The target was an alkylhydroperoxidase AhpD family core domain-containing protein from the Terrabacteria group.

Target sequence: MSGPGTDLARPRVAVTSAAPELYQKLIDLHVTAERQAVEAGLAAGLVALVRVRASQLNGCAFCVDLHTSEAAGHGEDTRRLHALPVWRESGLFTARERAALALTEAITLLAETRVPDAVYATAAAEFSEPELAQLVWAVTVINAFNRLAVTSRIGPRPR

Starting minibinder sequence: DDDDEDFEIYAAFFDAEEGGFPKQLRIFAGKYFVKFYFENDKVYKLTSEEDKVEEISYDELLEILDELEEIAKKYGETDEFEEIYKYLERR

In silico complex, binder last:
Amino acid sequence: MSGPGTDLARPRVAVTSAAPELYQKLIDLHVTAERQAVEAGLAAGLVALVRVRASQLNGCAFCVDLHTSEAAGHGEDTRRLHALPVWRESGLFTARERAALALTEAITLLAETRVPDAVYATAAAEFSEPELAQLVWAVTVINAFNRLAVTSRIGPRPR
Amino acid sequence: DDDDEDFEIYAAFFDAEEGGFPKQLRIFAGKYFVKFYFENDKVYKLTSEEDKVEEISYDELLEILDELEEIAKKYGETDEFEEIYKYLERR
Repeated sequence: MSGPGTDLARPRVAVTSAAPELYQKLIDLHVTAERQAVEAGLAAGLVALVRVRASQLNGCAFCVDLHTSEAAGHGEDTRRLHALPVWRESGLFTARERAALALTEAITLLAETRVPDAVYATAAAEFSEPELAQLVWAVTVINAFNRLAVTSRIGPRPR
Repeated sequence: DDDDEDFEIYAAFFDAEEGGFPKQLRIFAGKYFVKFYFENDKVYKLTSEEDKVEEISYDELLEILDELEEIAKKYGETDEFEEIYKYLERR
């Protein structure tokens, strides 16, 4: 450090703008993954809910804001969204939703959890093989977006 | 400022190329939203009111946009639609 000044306030690289071809491929992947998840039988509201949960765990303010709005658009009520961080202690989520949330957390925290057999088995009991595959893809894709956004320090959308 | 009675409409465009045709267009209108997916010269629609993805024609896309614009005009919120149409004409 050469002295007191503005060096500590430098903005971070906007990784998506710096690599537009990679970002385009990620957007294409997201578009296909979302369409196929719904076609396989995953409710669009459930997909939004797991995206919010993954984004909360990863600390992605931009993604939480965006996907909370999407969840509300699919009829999600405020009480359930407020309870989402503590869903294990809440009676507001169905067995199918709880299975998806547990799997989402395990996949998101992969290095710590390695997706335990019990968590996988619970999800496999609630979701068909095509649905489960699409759920895993949806969680994987949101984690990729979370990493890009958090690394670049992107905040919530302006009003 | 965030009164529940306030109606807002806004759009989000996802593309990787500046000035290119969008990969996804999201339109929020109050609690309603619609997503349009643009894949392989096809258009797909997902709305807040339906739990399914539906292939639509480009004419249907324009009809939905016209309906949303009429709603926005009723509430004096039309600025976003000029940008939406301009963006969609970039092909």

All structures and binding outcomes described here were computed, not measured.

## Variant 1: F33L, Y44F

F33L replaced an aromatic ring on the binder's third strand, and Y44F removed a hydroxyl on its fourth. The starting design had no reliable placement, so neither old residue had assignable contacts. Relative to the start, predicted binding improved, and this variant became the running best.

Leu33 lay against the target's Gly73 and His74, and Phe44 against its Arg35. Leucine may have fitted more easily beside the helix backbone at Gly73, although neither substitution was tested alone.

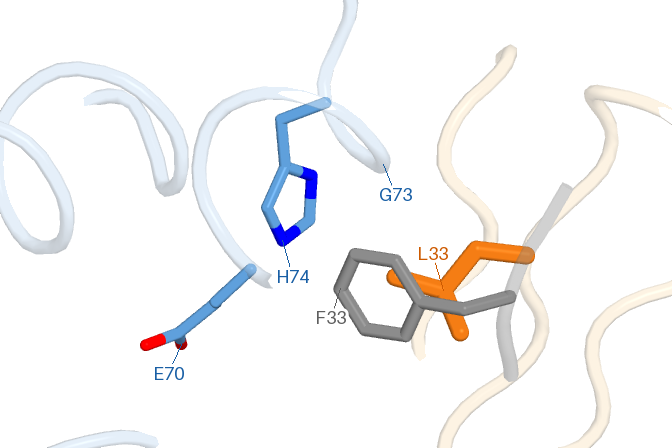
F33L beside target Glu70, Gly73 and His74, with the old side chain gray, the new one orange and target residues blue. Dashes in these pictures mark polar contacts in a single prediction; some don't hold up in repeat predictions, and the text doesn't count them.

## Variant 2: D51N, K52Y, V53D

These substitutions altered a binder loop. Asp51 had touched target Ala43 and hydrogen-bonded to the Ala44 backbone, Lys52 had grazed Val38, and Val53 had rested on Arg35 and Val38. The predicted effect on binding was severely detrimental.

The variant had no dependable pose. Placing a charge against hydrophobic Val38 was one plausible cost, and weakening the backbone hydrogen bond was another.

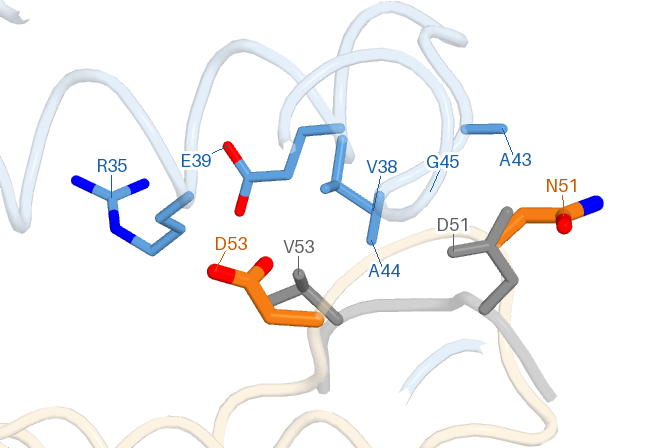
D51N and V53D, laid onto the earlier pose, near target Arg35, Val38, Glu39 and Ala44.

## Variant 3: L33T, V53Y

Binder Leu33 had covered target Gly73 and His74, while Val53 had met Arg35 and Val38. The computed call for L33T with V53Y was that binding was sharply down.

No trustworthy placement emerged. Threonine may have offered too little nonpolar surface, or tyrosine too much bulk.

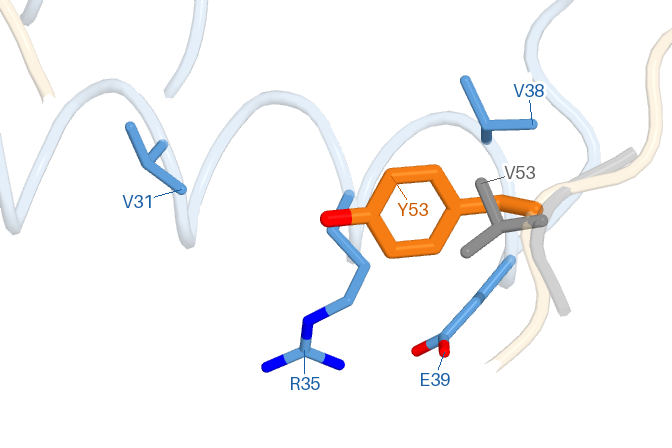
V53Y, laid onto the earlier pose, near target Val31, Arg35, Val38 and Glu39.

## Variant 4: F14M, R26L, V53I

On the binder's first two strands, Phe14 had leaned on target Leu66, and Arg26 had brushed Leu66 and Glu70. V53I enlarged the loop residue facing Arg35 and Val38. In the prediction, the change seemed to hurt binding badly.

The complex became uncertain. All three new side chains were hydrophobic, which suggested that nonpolar character alone could not replace the original shapes or the arginine's charge.

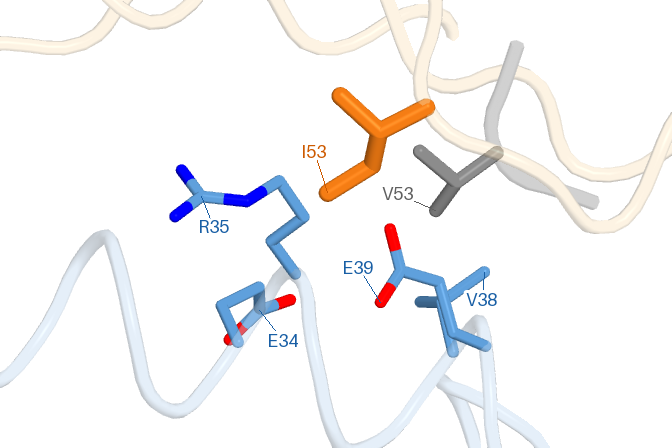
V53I near target Glu34, Arg35, Val38 and Glu39.

## Variant 5: K23I, E39R

Binder Lys23 had formed a salt bridge with target Asp28 and lain along Gln24 and Ile27. Binder Glu39 had paired with Arg35, hydrogen-bonded to Thr32 and touched Val31. Introducing K23I and E39R gave a steep decline in predicted binding.

The model could not settle on a pose. Both salt bridges were probably forfeited, and an arginine at 39 would also be expected to repel the target's Arg35.

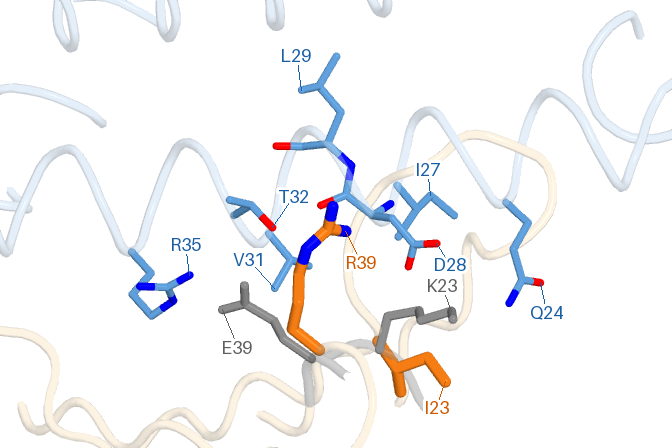
E39R and K23I, laid onto the earlier pose, near target Gln24, Asp28, Thr32 and Arg35.

## Variant 6: Q24N, F44Q

The binder's Gln24, on the second strand, had hydrogen-bonded to target Glu34, and its Phe44 had contacted Arg35. With Q24N and F44Q in place, the running best remained by far the better predicted binder.

The variant's position was unresolved. Asparagine may have been too short to reach Glu34, while glutamine lacked a flat ring to lay against the arginine.

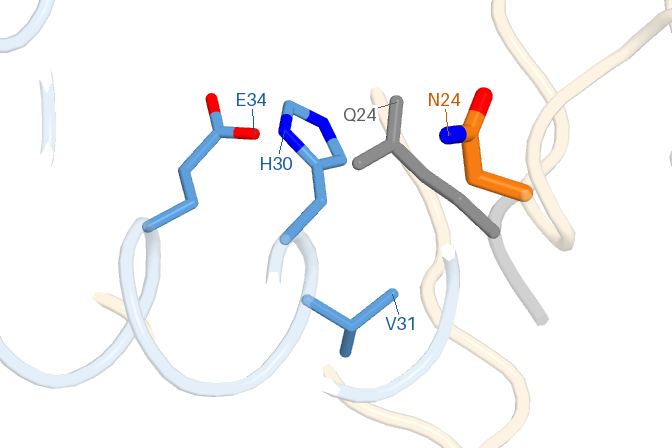
Q24N near target His30, Val31 and Glu34.

## Variant 7: F44E, D51W, K52W

Binder Phe44 had rested on target Arg35, Asp51 had engaged Ala43 and the Ala44 backbone, and Lys52 had only skimmed Val38. Relative to the running best, predicted binding deteriorated.

No reliable pose was found. Glutamate might have paired with Arg35, but any such benefit apparently failed to offset losing the ring, losing the aspartate or crowding the loop with tryptophans.

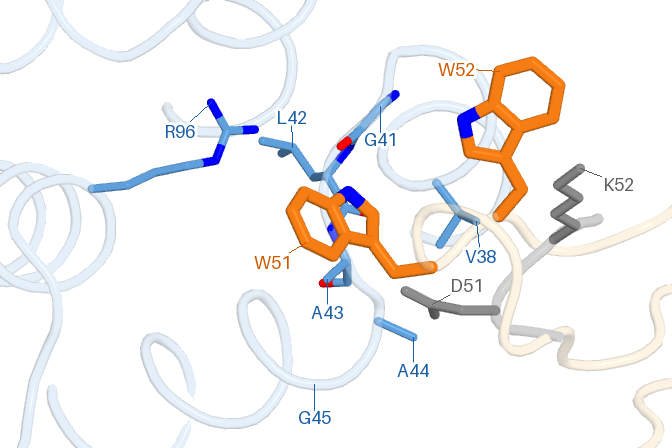
D51W and K52W, laid onto the earlier pose, near target Val38, Ala43, Ala44 and Arg96.

## Variant 8: E39A, S48D

Binder Glu39 had contacted target Val31, Thr32 and Arg35, whereas Ser48, in a loop, had barely reached Gly73 and His74. The effect of E39A and S48D on modelled binding was strongly detrimental.

The placement was again doubtful. Alanine could supply neither the salt bridge nor the hydrogen bond, making E39A the likelier cause, although S48D could have contributed.

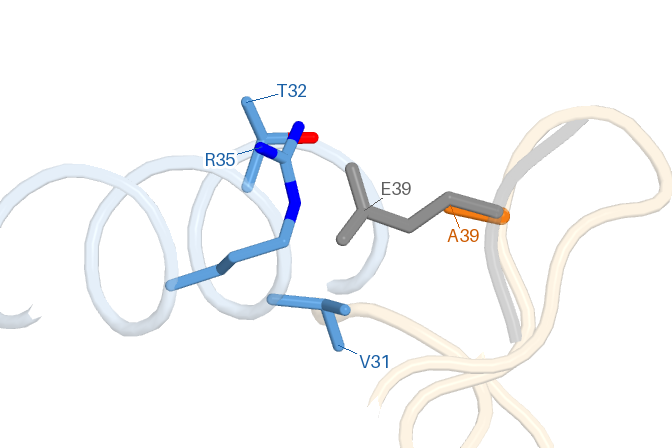
E39A, laid onto the earlier pose, near target Val31, Thr32 and Arg35.

## Variant 9: K35L, S48E

From the third strand, binder Lys35 had bridged target Glu34 and Glu70 and hydrogen-bonded to His74. Ser48 had sat at the fringe of Gly73 and His74. The call for K35L with S48E was that predicted binding was far down.

No convincing complex formed in the model. Leucine presumably left both target carboxylates without their shared partner, while Glu48 added negative charge nearby.

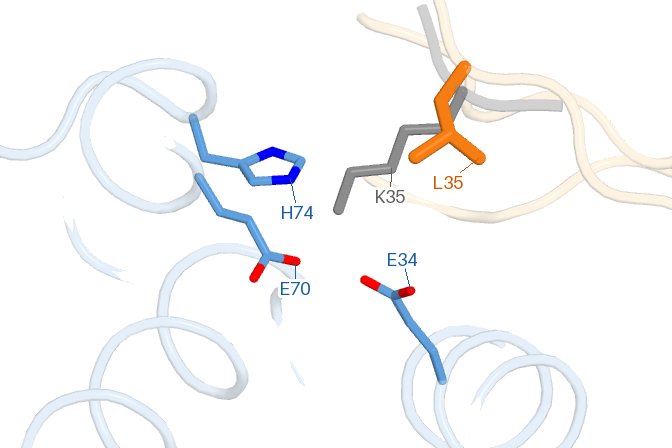
K35L, laid onto the earlier pose, near target Glu34, Glu70 and His74.

## Variant 10: A16Y, Y37N, K52D

Binder Ala16, in a loop, had touched target Gln24. Tyr37, on the third strand, had spanned Val31, Glu34 and Arg35, and Lys52 had lightly met Val38. This change seemed to hurt predicted binding greatly.

The new contacts could not be assigned. Asparagine was probably too small to cover the helix face as tyrosine had, though bulk at 16 or charge reversal at 52 may also have mattered.

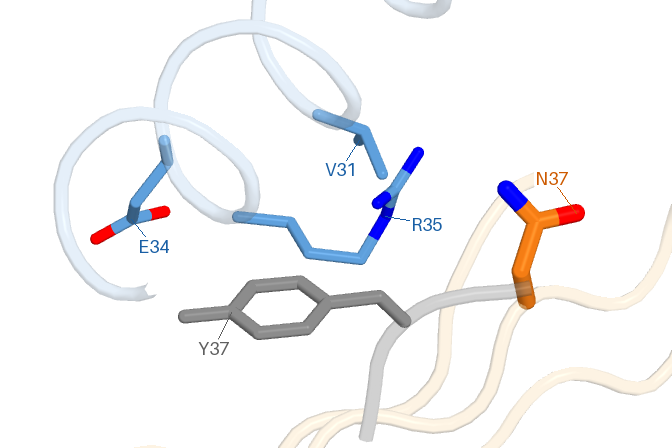
Y37N, laid onto the earlier pose, near target Val31, Glu34 and Arg35.

## Variant 11: I9V, F44Y, V53L

Binder Ile9, on the first strand, had made no lasting target contact. Phe44 had faced target Arg35, and Val53 both Arg35 and Val38. Introducing these substitutions produced a large decline in computed binding.

The pose became unreliable, and the earlier contacts did not explain why such conservative changes cost so much. Every replacement of Val53 had accompanied a large loss, hinting at a tight fit, but none had been isolated.

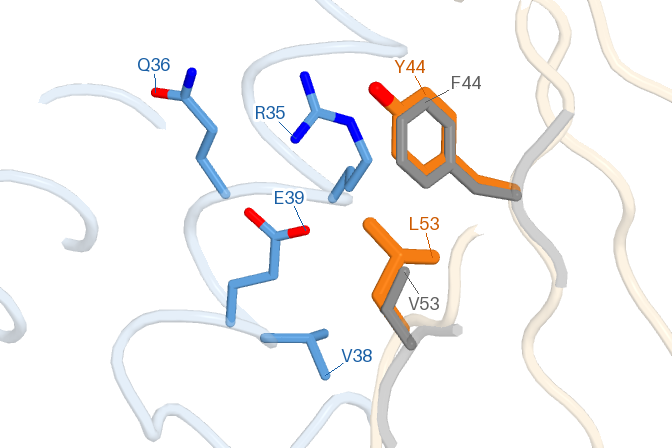
V53L and F44Y, laid onto the earlier pose, near target Arg35, Gln36, Val38 and Glu39.

## Variant 12: L33K, S48D

Both binder positions had faced target Gly73 and His74, Leu33 closely and Ser48 marginally. With L33K and S48D made, the running best was still predicted to be the better binder.

The variant lacked a secure placement. This patch may have suited a compact nonpolar side chain better than charged ones.

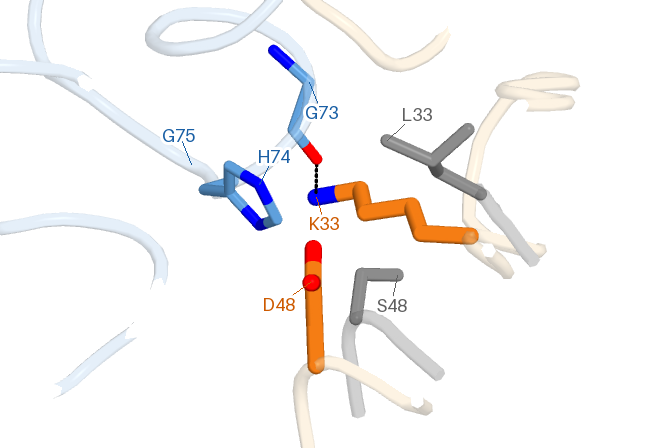
L33K and S48D near target Gly73, His74 and Gly75.

## Variant 13: A12D, D15G, F44Y

Binder Ala12, on the first strand, had lacked a steady partner. Asp15, in the following loop, had grazed target Ile27, and Phe44 had lain on Arg35. Relative to the running best, predicted binding improved greatly, and all three substitutions were carried forward.

Asp12 formed a salt bridge with target Arg157, the Gly15 backbone hydrogen-bonded to target Gln24, and Tyr44 kept the Arg35 contact. Elsewhere, binder Glu18 met Pro20, and binder Gln24 gained a hydrogen bond to His30. The new charge pair and a more flexible loop plausibly extended the interface. Tyrosine at 44 was evidently tolerated, so it was unlikely to explain variant 11 alone.

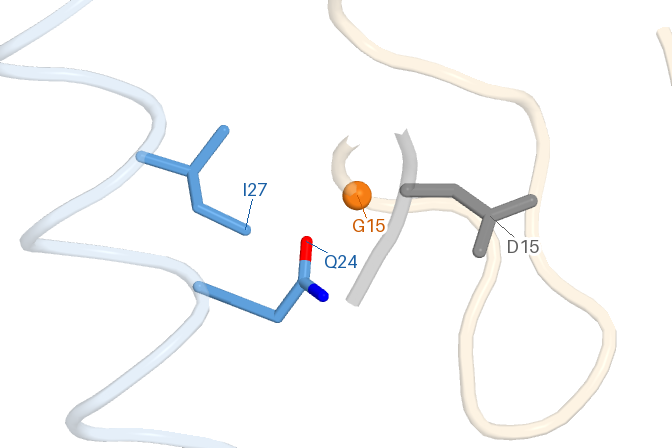
D15G near target Gln24 and Ile27.

## Variant 14: F13Y, F14Y, K31E

Binder Phe13 had skimmed target Arg157, Phe14 had rested on Leu66, and Lys31, in a loop, had brushed Ala72 and Gly73. The predicted effect on binding was detrimental.

Tyr13 still only grazed Arg157, and Glu31 just reached Gly73, while Tyr14 contacted Ile27, His30 and Leu66. That broader contact did not explain the decline. A hydroxyl in largely nonpolar surroundings, or the charge reversal, may have been costly.

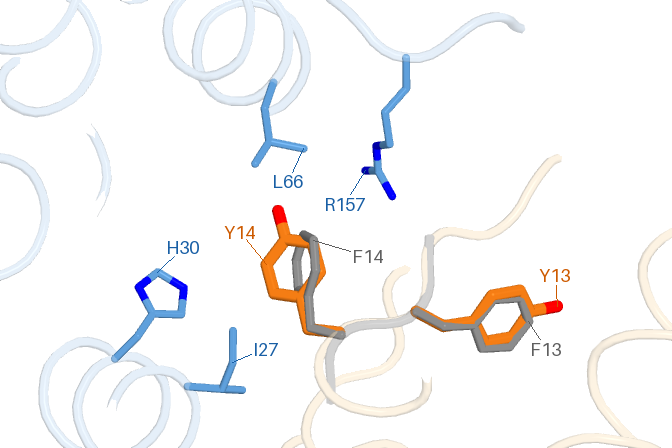
F14Y and F13Y near target Ile27, His30, Leu66 and Arg157.

## Variant 15: Y10E, Q24F

Binder Tyr10, on the first strand, had lain against target Arg159, and binder Gln24 had hydrogen-bonded to His30 and Glu34. The computed call for Y10E with Q24F was that binding was up, and both were kept.

Glu10 only lightly touched Arg159, as Phe24 did His30 and Val31, so these contacts did not account for the gain. The benefit may have been indirect. Binder Arg26 acquired hydrogen bonds to Ser69 and the Leu66 backbone, while binder Lys35 lost an unfavorable approach to target Arg51, along with its packing against Glu70.

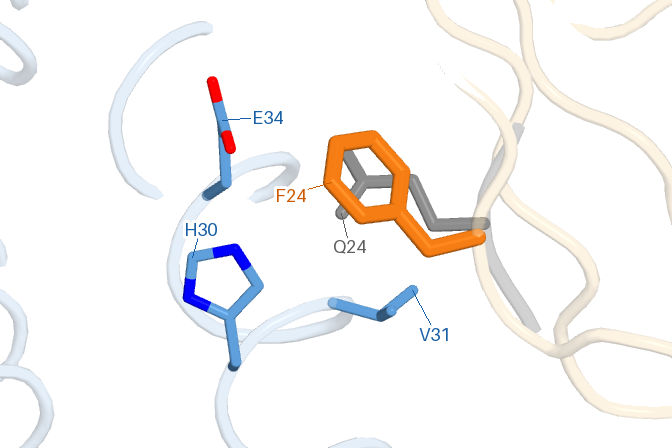
Q24F near target His30, Val31 and Glu34.

## What the predictions favored

Variant 15 was the overall best, with a confidently modelled interface and far better predicted binding than the start. It carried Y10E, A12D, D15G, Q24F and F33L, with position 44 back at tyrosine.

Final sequence: DDDDEDFEIEADFFGAEEGGFPKFLRIFAGKYLVKFYFENDKVYKLTSEEDKVEEISYDELLEILDELEEIAKKYGETDEFEEIYKYLERR

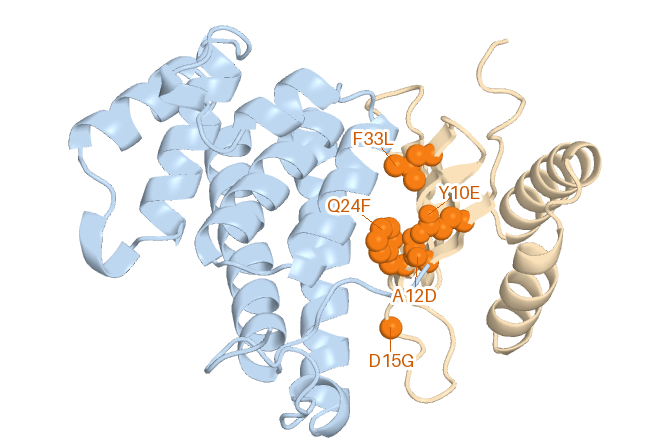
The final complex, with the target pale blue, the binder pale orange and side chains differing from the start as orange spheres.

The predictions favored complementary charges: binder Asp12 against target Arg157, Lys23 against Asp28, Lys35 between Glu34 and Glu70, and Glu39 against Arg35. Hydrogen bonds ran from binder Gly15 and Glu17 to target Gln24, from Arg26 to Ser69 and the Leu66 backbone, and from Asp51 to the Ala44 backbone.

Packing favored aromatic rings at binder position 14 against target Ile27 and Leu66, at 28 against Ser69, at 37 against Val31 and Glu34, and at 44 against Arg35. Aliphatic side chains suited the rest, with binder Leu33 on target Gly73 and His74, and Leu46 and Val53 on Val38.

The predictions disfavored removing the salt bridges, shrinking Tyr37, placing polar residues at 33, losing the ring at 44, adding acids at 48, and replacing Asp51 or Val53. Because substitutions always came in groups, each of these preferences remained an inference.